# Round-by-round redesign of a nanobody against cellulose synthase

The target is cellulose synthase from Rhodoferax koreense, possibly one domain of it.

Target sequence: MQSLIQIFKLDEVKKGIAKKTGNPYEIHTAQAALIDENGQIDTVGVLDIPPALREKVQPGLYAGSFAMKTNFQSGRIESVLTGLVPHVVRAAPPAPSTPAAKA

Starting nanobody: QVQLVESGGGLVQAGGSLRLSCAASGFTISSYNAWWYRQAPGKEREWVAAINSGDGSTWYADSVKGRFTISRDNAKNTVYLQMNSLKPEDTAVYYCNVFRLDSSGDVSFYWGQGTQVTVSA

Computed backbone of the complex, before any changes:
Amino acid sequence: MQSLIQIFKLDEVKKGIAKKTGNPYEIHTAQAALIDENGQIDTVGVLDIPPALREKVQPGLYAGSFAMKTNFQSGRIESVLTGLVPHVVRAAPPAPSTPAAKA
Amino acid sequence: QVQLVESGGGLVQAGGSLRLSCAASGFTISSYNAWWYRQAPGKEREWVAAINSGDGSTWYADSVKGRFTISRDNAKNTVYLQMNSLKPEDTAVYYCNVFRLDSSGDVSFYWGQGTQVTVSA
């Protein structure tokens, strides 16, 4: 299933060692808003970003794909982000100040 | 003609309060989700608060939760940010941004030019 996602910020990567396996792990998250099919903010919060997607992601608007998967530690079925495609903006708003790097 | 204008910034001492305004003209602000962002010199822009276009639900960044309140006055076509218990760390240019997804799947959003908030120790 797809959702429109506004990504505000990529969080600093958190690193650790998995207790069950002894393997290193990384936690990649973003501060984001999920936008529902009516164009309203559904929720704002912390979105887990698969590491494979992180290098292609910057603050901006995306079409996000999700799949249901079992969390092996908790046993709970959760939505997991599987893809992000930049959303094309057709309206021409005033540019955010970010491209001008403090301009 | 579409315009989004922030105002209400200024110099205030720590512990003080300010209310920022984000006034829209040329469109109806209540049909848009609204955001406040801020950017301090030398830092990345960060979001501060959000209000949705529907029932007016609100969200806040942890750094401002309990001190800042976003609101909307539809009669004045304006979004506000009430900032209480201000700290020097709140010093930044504050930006208003609005976002709407239309029935064709097209996205519109507008930014204001920002208003400076300076909090002195």

Everything below, structures and outcomes alike, is a computer model's opinion of the interface; none of it was measured in a laboratory. Residues are numbered sequentially along each chain.

Round 1. Four edits go in together: Ala50Lys in CDR2, and Asp106Glu, Val107Thr and Tyr110Phe in CDR3. In the starting design Ala50 only grazes the target's Ile41, Asp106 lies against Arg90, Val107 covers Leu61 and His87, and Tyr110 rests on Pro93 and Pro94. The combination is predicted to weaken binding greatly, and the starting design stays the best so far. The model finds no reliable placement for the variant, so there are no new contacts to read. One plausible contributor is Lys50, which brings a charge close to greasy Ile41, but the four edits cannot be separated.

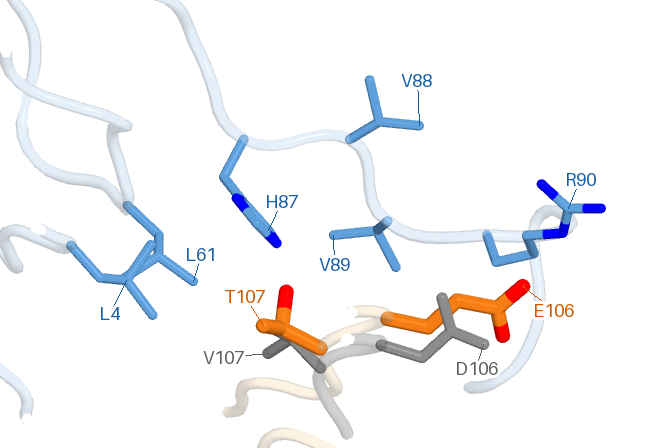
Val107Thr and Asp106Glu, with the old side chains gray, the new ones orange, and target residues Leu4, Leu61, His87, Val88, Val89 and Arg90 blue. In every panel, a dashed line is a polar contact in that particular model; the text counts only contacts that most of the models share.

Round 2. The edit is Trp35Met, in CDR1. Trp35 lies across the target's Phe8, Ala33 and Ile41. The edit is predicted to leave binding about where it was, so Trp35 stays. Met35 keeps only the contact with Phe8, and the modelled placement of the nanobody moves. Methionine is also large and nonpolar, which may be why the loss of contact costs so little.

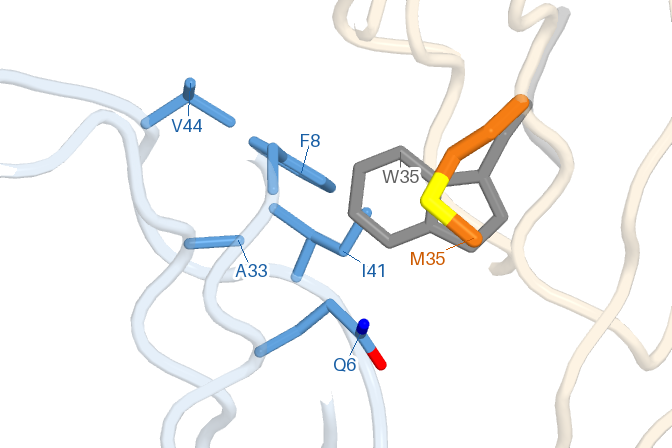
Trp35Met, with target residues Gln6, Phe8, Ala33, Ile41 and Val44.

Round 3. The edits are Asn33Phe in CDR1 with Leu101Tyr, Gly105Pro and Asp106Asn in CDR3. The side chain of Asn33 hydrogen-bonds to the backbone of Gly39 and Ile41 and touches Gln40. Leu101 covers Leu4 and Gly39, the backbone of Gly105 hydrogen-bonds to His87, and Asp106 lies against Arg90. Together the edits are predicted to weaken binding, and none is kept. No trustworthy pose emerges to show what replaces the old contacts. A phenylalanine side chain cannot form the hydrogen bonds Asn33 made, which may contribute, though any of the four could be responsible.

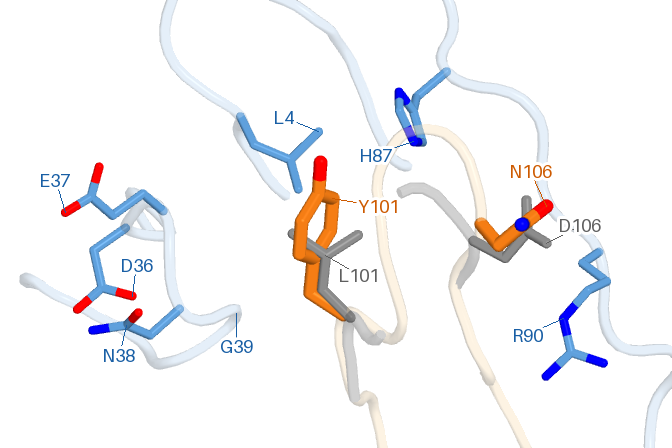
Leu101Tyr and Asp106Asn, with target residues Leu4, Asp36, Glu37, Asn38, Gly39, His87 and Arg90.

Round 4. The edit is Ser53Gly, in CDR2. Ser53 makes only slight contact with the target's Gly39 and Gln40. The edit is predicted to make little difference to binding, and Ser53 is retained. The backbones of Gly53 and neighbouring Gly54 now hydrogen-bond to Gln40, while Asn52 loses its close contact with Ile41 and Tyr110 its contact with Pro93. These gains and losses may roughly cancel.

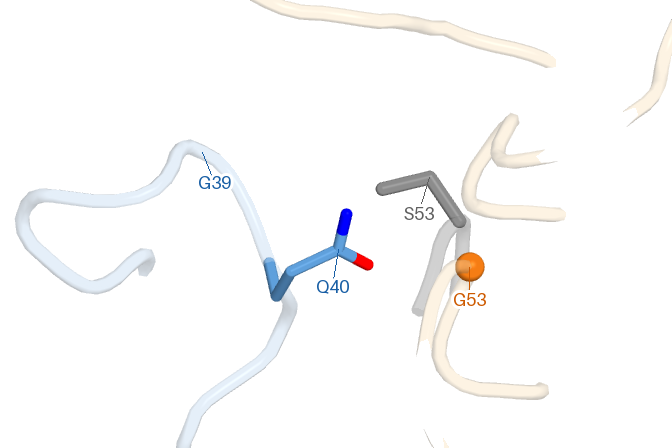
Ser53Gly, with target residues Gly39 and Gln40.

Round 5. Two CDR3 edits are paired, Leu101Lys and Val107Ala. Leu101 sits on the target's Leu4 and Gly39, and Val107 on Leu61 and His87. The pair is predicted to weaken binding, so both original residues remain. The model cannot settle the complex. Lys101 would put a charge where leucine met Leu4, a likely handicap, but the share owed to Val107Ala is unknown.

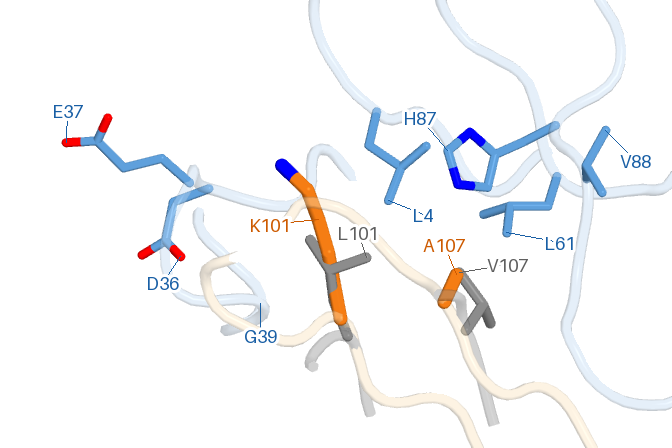
Leu101Lys and Val107Ala, with target residues Leu4, Asp36, Glu37, Gly39, Leu61, His87 and Val88.

Round 6. The edits are Ala50Arg in CDR2 and Phe109Ala in CDR3. Ala50 has a light touch on the target's Ile41, while Phe109 lies against Val89 and Pro93. The pair is predicted to weaken binding by a large margin, and the best design so far is unchanged. Again the variant has no dependable pose. Alanine is far smaller than phenylalanine and would probably cover less of Val89 and Pro93, but the round does not separate that effect from the added charge at position 50.

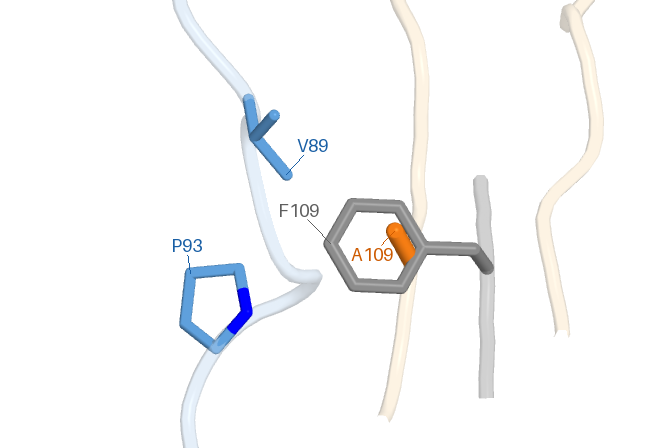
Phe109Ala, with target residues Val89 and Pro93.

Round 7. The edit is Ser53Gln, at the CDR2 position that skims the target's Gly39 and Gln40. Binding is predicted to hold level, and serine stays. The longer Gln53 side chain hydrogen-bonds to the backbone of Asn38 and lies against Gln40, and Tyr95 gains contact with Pro96. In exchange, Asn33 loses its contact with Gln40 and its hydrogen bond to the backbone of Ile41. The new polar contacts may simply be paid for by the lost ones.

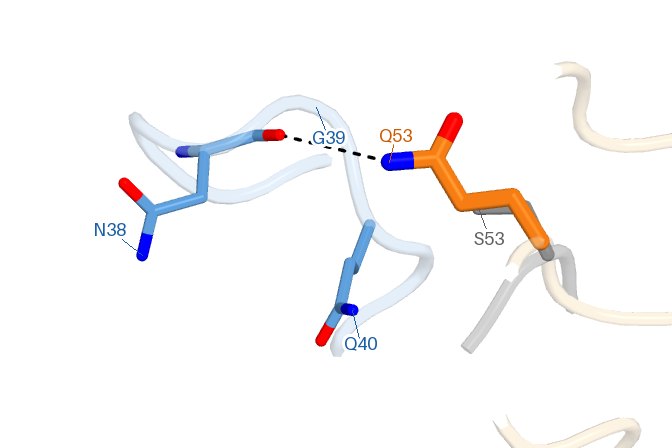
Ser53Gln, with target residues Asn38, Gly39 and Gln40.

Round 8. Two CDR2 edits are combined, Asn52Leu and Trp59Phe. Asn52 lies on the target's Ile41 and its side chain hydrogen-bonds to that residue's backbone; Trp59 covers Ile41, Thr43 and Val44. The combination is predicted to weaken binding, and neither edit is carried forward. No firm interface is modelled. Leu52 cannot make asparagine's side-chain hydrogen bond, which may matter here, but Trp59Phe is not cleared by this round.

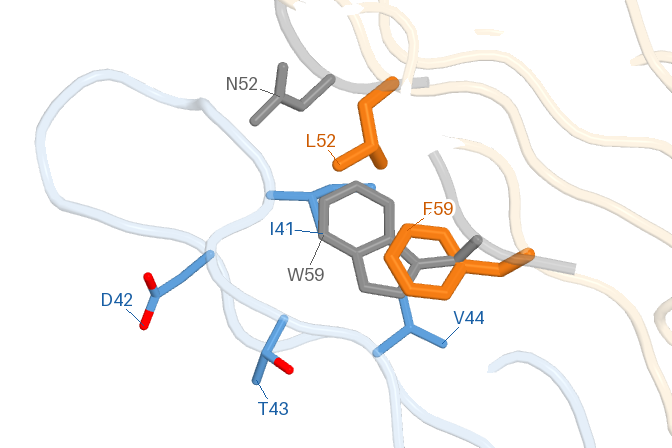
Trp59Phe and Asn52Leu, with target residues Ile41, Asp42, Thr43 and Val44.

Round 9. Asn52Leu is tried again, now with Tyr110Phe in CDR3. Asn52 still bonds to the backbone of the target's Ile41, and Tyr110 rests on Pro93 and Pro94. This pair is predicted to weaken binding severely, so both residues revert. The prediction gives no credible pose. The missing hydrogen bond at position 52 is again a reasonable suspect, but not an isolated one.

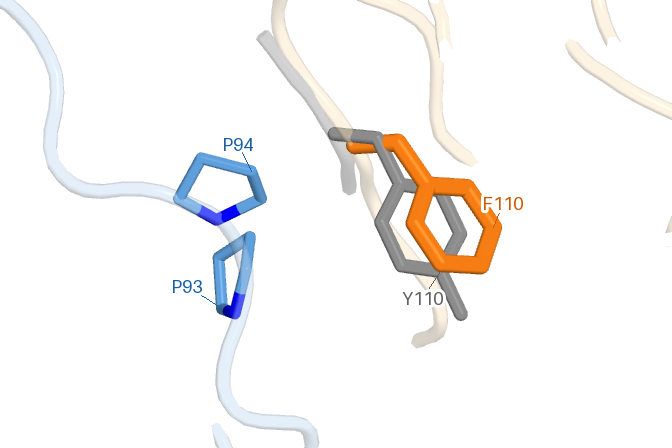
Tyr110Phe, with the variant laid onto the earlier design's pose and target residues Pro93 and Pro94.

Round 10. The edits are Asp106Trp and Phe109Arg, both in CDR3. Asp106 lies against the target's Arg90, and Phe109 against Val89 and Pro93. Together they are predicted to strengthen binding, and both are carried forward in a new best design so far. Trp106 still covers Arg90, Arg109 forms a hydrogen bond with Gln6, and the backbone of Val107 now bonds to that of Arg90. The polar reach of Arg109 may help replace what Phe109 gave up, though the credit cannot be divided.

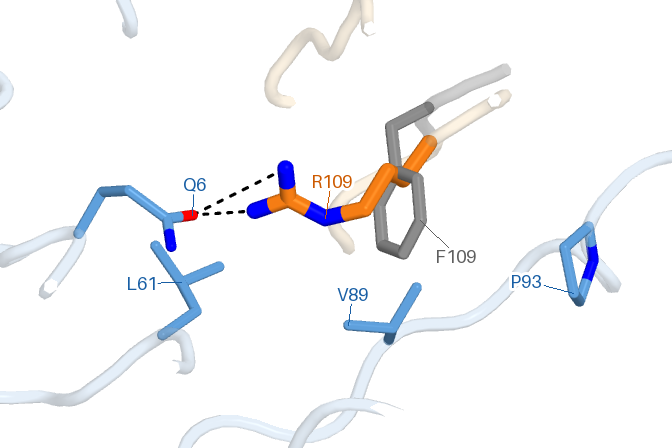
Phe109Arg, with target residues Gln6, Leu61, Val89 and Pro93.

Round 11. Trp59Phe returns, this time alone. Trp59 covers the target's Ile41, Thr43 and Val44. The edit is predicted to strengthen binding, and Phe59 joins the best design so far. Phe59 keeps Ile41 and Val44 but gives up Thr43. Trp35 gains Ile35, Asn52 gains Gln40, and Ser53 hydrogen-bonds to Gln40, while Asn33 loses its contacts with Ile41. Phenylalanine is still aromatic and nonpolar, which suits Ile41 and Val44, but the mixed contacts do not fully explain the improvement.

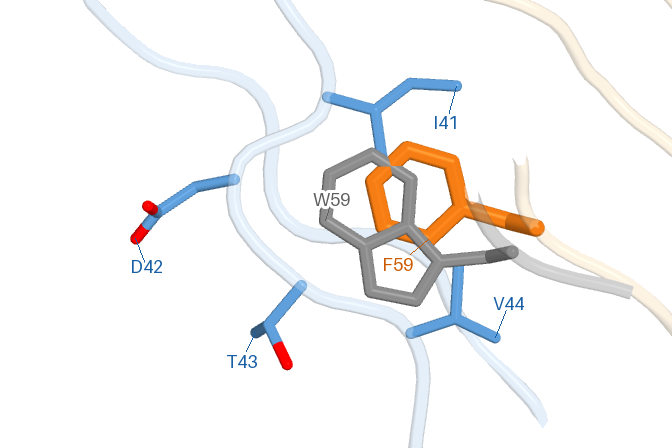
Trp59Phe, with target residues Ile41, Asp42, Thr43 and Val44.

Round 12. The edit is Gly54Ala, in CDR2, where the backbone of Gly54 hydrogen-bonds to the target's Gln40. Predicted binding barely moves, and glycine stays for now. Ala54 preserves that bond and adds side-chain contact with Gln40; the backbone of Ser53 also bonds to Gln40, and Phe99 touches Gly39. The small methyl group evidently fits in the model, but these extra contacts bring no clear gain.

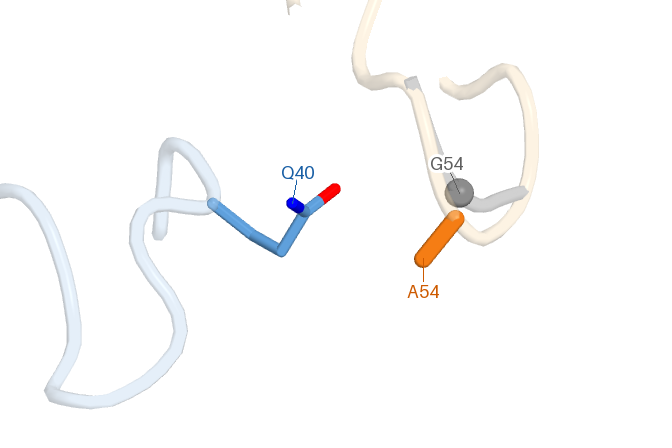
Gly54Ala, with target residue Gln40.

Round 13. The edit is Ser108Thr, in CDR3. Ser108 has only marginal contact with the target's Arg90 and Ala92. The edit is predicted to have no clear effect on binding, and serine is kept. Thr108 makes an equally faint contact with Arg90 alone. The two side chains are similar in size and polarity, which probably accounts for the flat result.

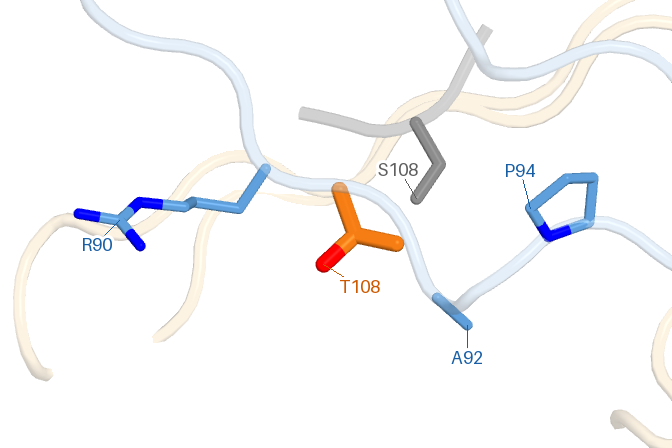
Ser108Thr, with target residues Arg90, Ala92 and Pro94.

Round 14. Four edits are combined: Asn33Ser and Trp35Leu in CDR1, Phe99Lys and Tyr110Arg in CDR3. Asn33 hydrogen-bonds through its side chain to the backbone of the target's Gly39. Trp35 spans Gln6, Phe8, Ala33, Ile35 and Ile41; Phe99 covers Ile35 and Leu61; Tyr110 meets Ala92 and Pro93. The set is predicted to weaken binding drastically, and all four are dropped. The model offers no stable arrangement. Lys99 would set a charge against nonpolar Ile35 and Leu61, a likely problem among several possible ones.

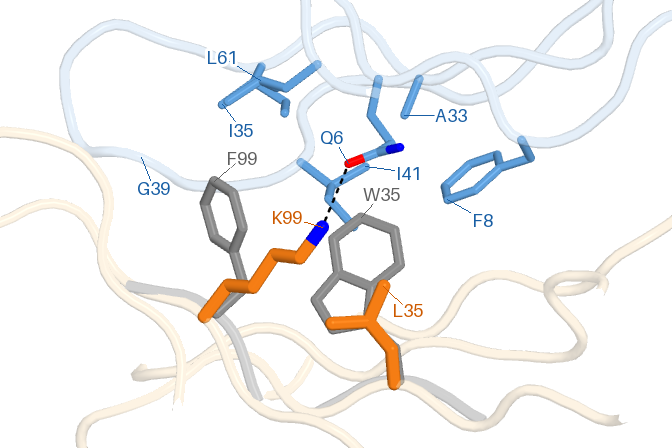
Trp35Leu and Phe99Lys, with target residues Gln6, Phe8, Ala33, Ile35, Gly39, Ile41 and Leu61.

Round 15. The edits are Asn52Gln in CDR2 with Asp102Tyr, Ser108Met and Tyr110Met in CDR3. Asn52 touches the target's Gln40 and Ile41 and bonds to the backbone of Ile41. Asp102 forms a salt bridge with Arg90, Ser108 brushes Arg90 and Ala92, and Tyr110 covers Ala92 and Pro93. The net prediction is essentially unchanged binding, and the best design so far stands. Gln52 keeps asparagine's contacts and adds a hydrogen bond to Gln40. Met108 reaches Ala92 and Pro94, and Met110 reaches Pro94, but Tyr102 finds no lasting partner. Trp35 loses Ile35, and the Gly54 backbone bond disappears. The new contacts may offset the lost salt bridge.

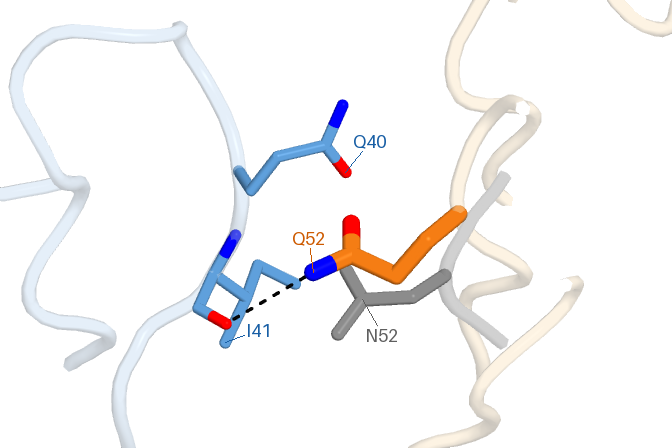
Asn52Gln, with target residues Gln40 and Ile41.

Round 16. The edits are Phe59Ala in CDR2 and Asp102Glu in CDR3. Phe59 covers the target's Ile41 and Val44, and Asp102 holds its salt bridge with Arg90. The pair is predicted to weaken binding heavily, and both residues are restored. Ala59 reaches only Val44, and Glu102 has no steady contact despite keeping the negative charge. The Gly54 backbone bond to Gln40 is lost, as are the contacts of Phe99 with Leu61 and Val107 with His87. Alanine is probably too small to do phenylalanine's job, though the loss at position 102 may matter as well.

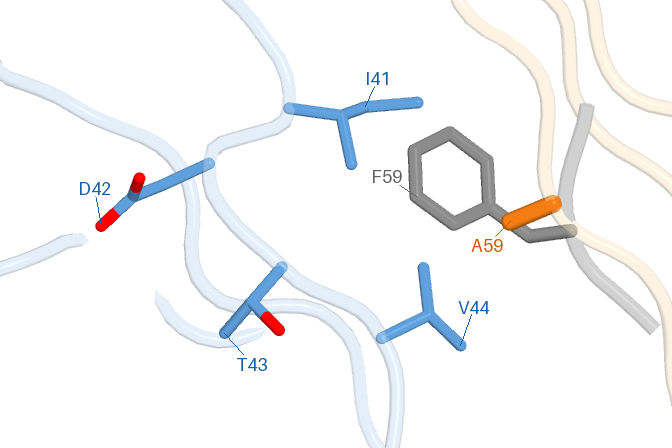
Phe59Ala, with target residues Ile41, Asp42, Thr43 and Val44.

Round 17. Gly54Ala in CDR2 is combined with Asp102Tyr, Ser108Thr and Tyr110Ile in CDR3. The backbone of Gly54 bonds to the target's Gln40, Asp102 pairs with Arg90, Ser108 grazes Arg90 and Ala92, and Tyr110 covers Ala92 and Pro93. The set is predicted to strengthen binding, and all four edits enter the best design so far. Ala54 keeps its backbone bond and touches Gln40, as the backbone of Ser53 now bonds there too. Tyr102 settles on Pro94. The Thr108 side chain bonds to the backbone of Ala92 and touches Ala92 and Pro93, while Ile110 has little contact beyond Ala91. Phe99 gains Gly39, and the Trp106 side chain bonds to the backbone of Ala92. The added contacts around Ala92 to Pro94 may outweigh the lost salt bridge, but no single edit can claim the gain.

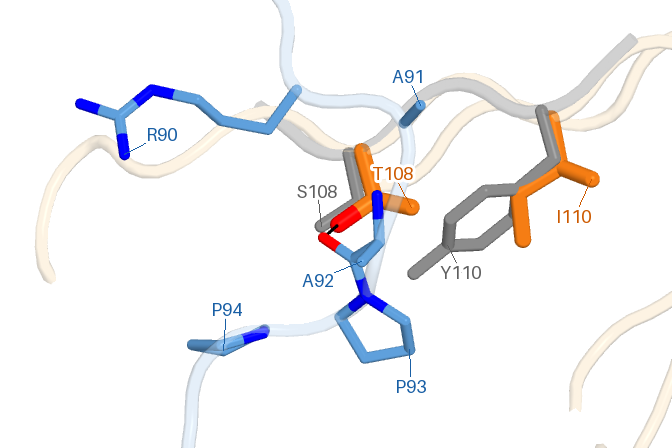
Ser108Thr and Tyr110Ile, with target residues Arg90, Ala91, Ala92, Pro93 and Pro94.

Round 18. The edits are Tyr32Phe in CDR1, Asn52Asp and Ser53Tyr in CDR2, and Leu101Val in CDR3. Tyr32 lightly meets the target's Pro93. Asn52 touches Gln40 and Ile41 and bonds to the backbone of Ile41; Ser53 bonds to Gln40 through both backbone and side chain; Leu101 covers Leu4 and Gly39. The group is predicted to weaken binding very substantially, and none is adopted. No usable pose is returned. Asp52 replaces a neutral side chain with a charged one, a possible cause that the other three edits obscure.

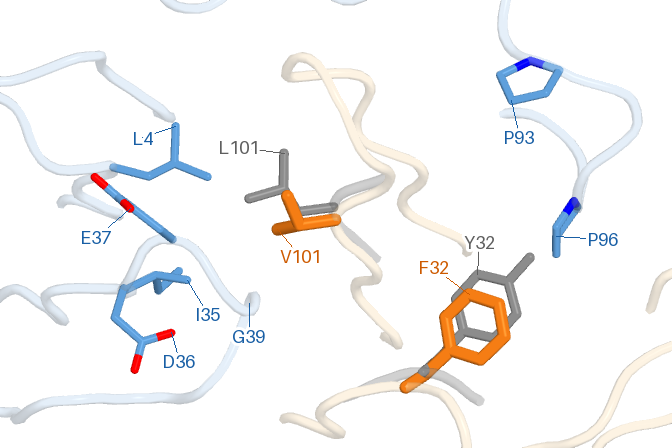
Leu101Val and Tyr32Phe, with target residues Leu4, Ile35, Asp36, Glu37, Gly39, Pro93 and Pro96.

Round 19. The edit is Gly105Arg, in CDR3, where the backbone of Gly105 hydrogen-bonds to the target's His87. It is predicted to leave binding much the same, and glycine remains. Arg105 retains the backbone bond and lays its side chain against His87. That extra contact brings no clear benefit, perhaps because the bond that was already there does not depend on the side chain.

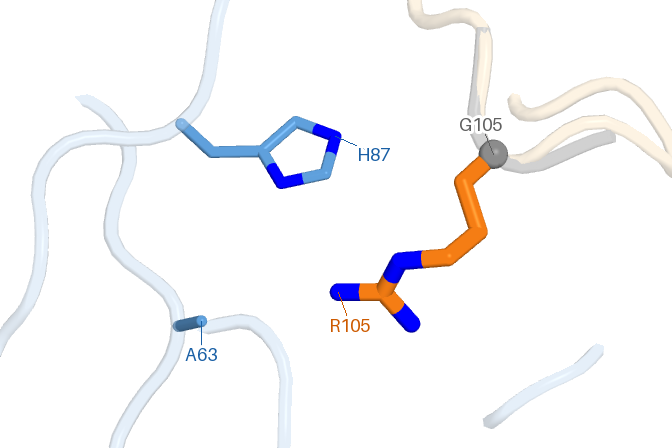
Gly105Arg, with target residues Ala63 and His87.

The best design overall is the one from round 17, which also carries the edits kept in rounds 10 and 11. It is predicted to bind far more strongly than the starting nanobody.

Final design: QVQLVESGGGLVQAGGSLRLSCAASGFTISSYNAWWYRQAPGKEREWVAAINSADGSTFYADSVKGRFTISRDNAKNTVYLQMNSLKPEDTAVYYCNVFRLYSSGWVTRIWGQGTQVTVSA

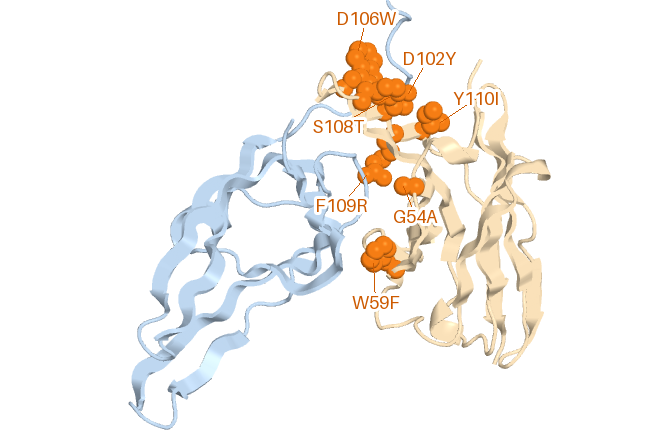
The whole final complex, with the target pale blue, the binder pale orange, and the side chains that differ from the start shown as orange spheres.

What this target wants from a binder, as far as the predictions go, is a nonpolar core framed by well-placed hydrogen bonds. On the binder, Trp35, Phe59, Phe99, Leu101 and Val107 cover a greasy surface that includes the target's Leu4, Phe8, Ile35, Ile41, Val44 and Leu61. The predictions favor phenylalanine at 59. Position 35 tolerates methionine, while leucine there has been seen only in a failing group. Every replacement tried at 99, 101 and 107 also sits in a failing group, so keeping those residues is prudent rather than proven.

Around that core, the predictions favor a neutral, polar side chain at 52, where asparagine bonds to the backbone of Ile41. Glutamine is tolerated in company, while leucine and aspartate appear only in losing combinations. Asn33, bonded to the backbone of Gly39, is also best left alone, with the same doubt. Positions 53 and 54 meet Gln40 and accept small residues; 53 also accepts glutamine.

Along the target's Arg90 to Pro94, the favored set is Trp106 and Tyr102 with Thr108, while Arg109 reaches back to Gln6. These arrived in groups, so their separate worth is open, and Ser108Thr alone changed little. Gly105 needs its backbone bond to His87 more clearly than any particular side chain, although proline there came in a losing group.

The things to avoid are a charge at 50, 99 or 101, and shrinking 59 to alanine. Each warning rests on combined edits and remains an inference. Positive charge is not barred everywhere: arginine is accepted at 105 and belongs to the favored set at 109.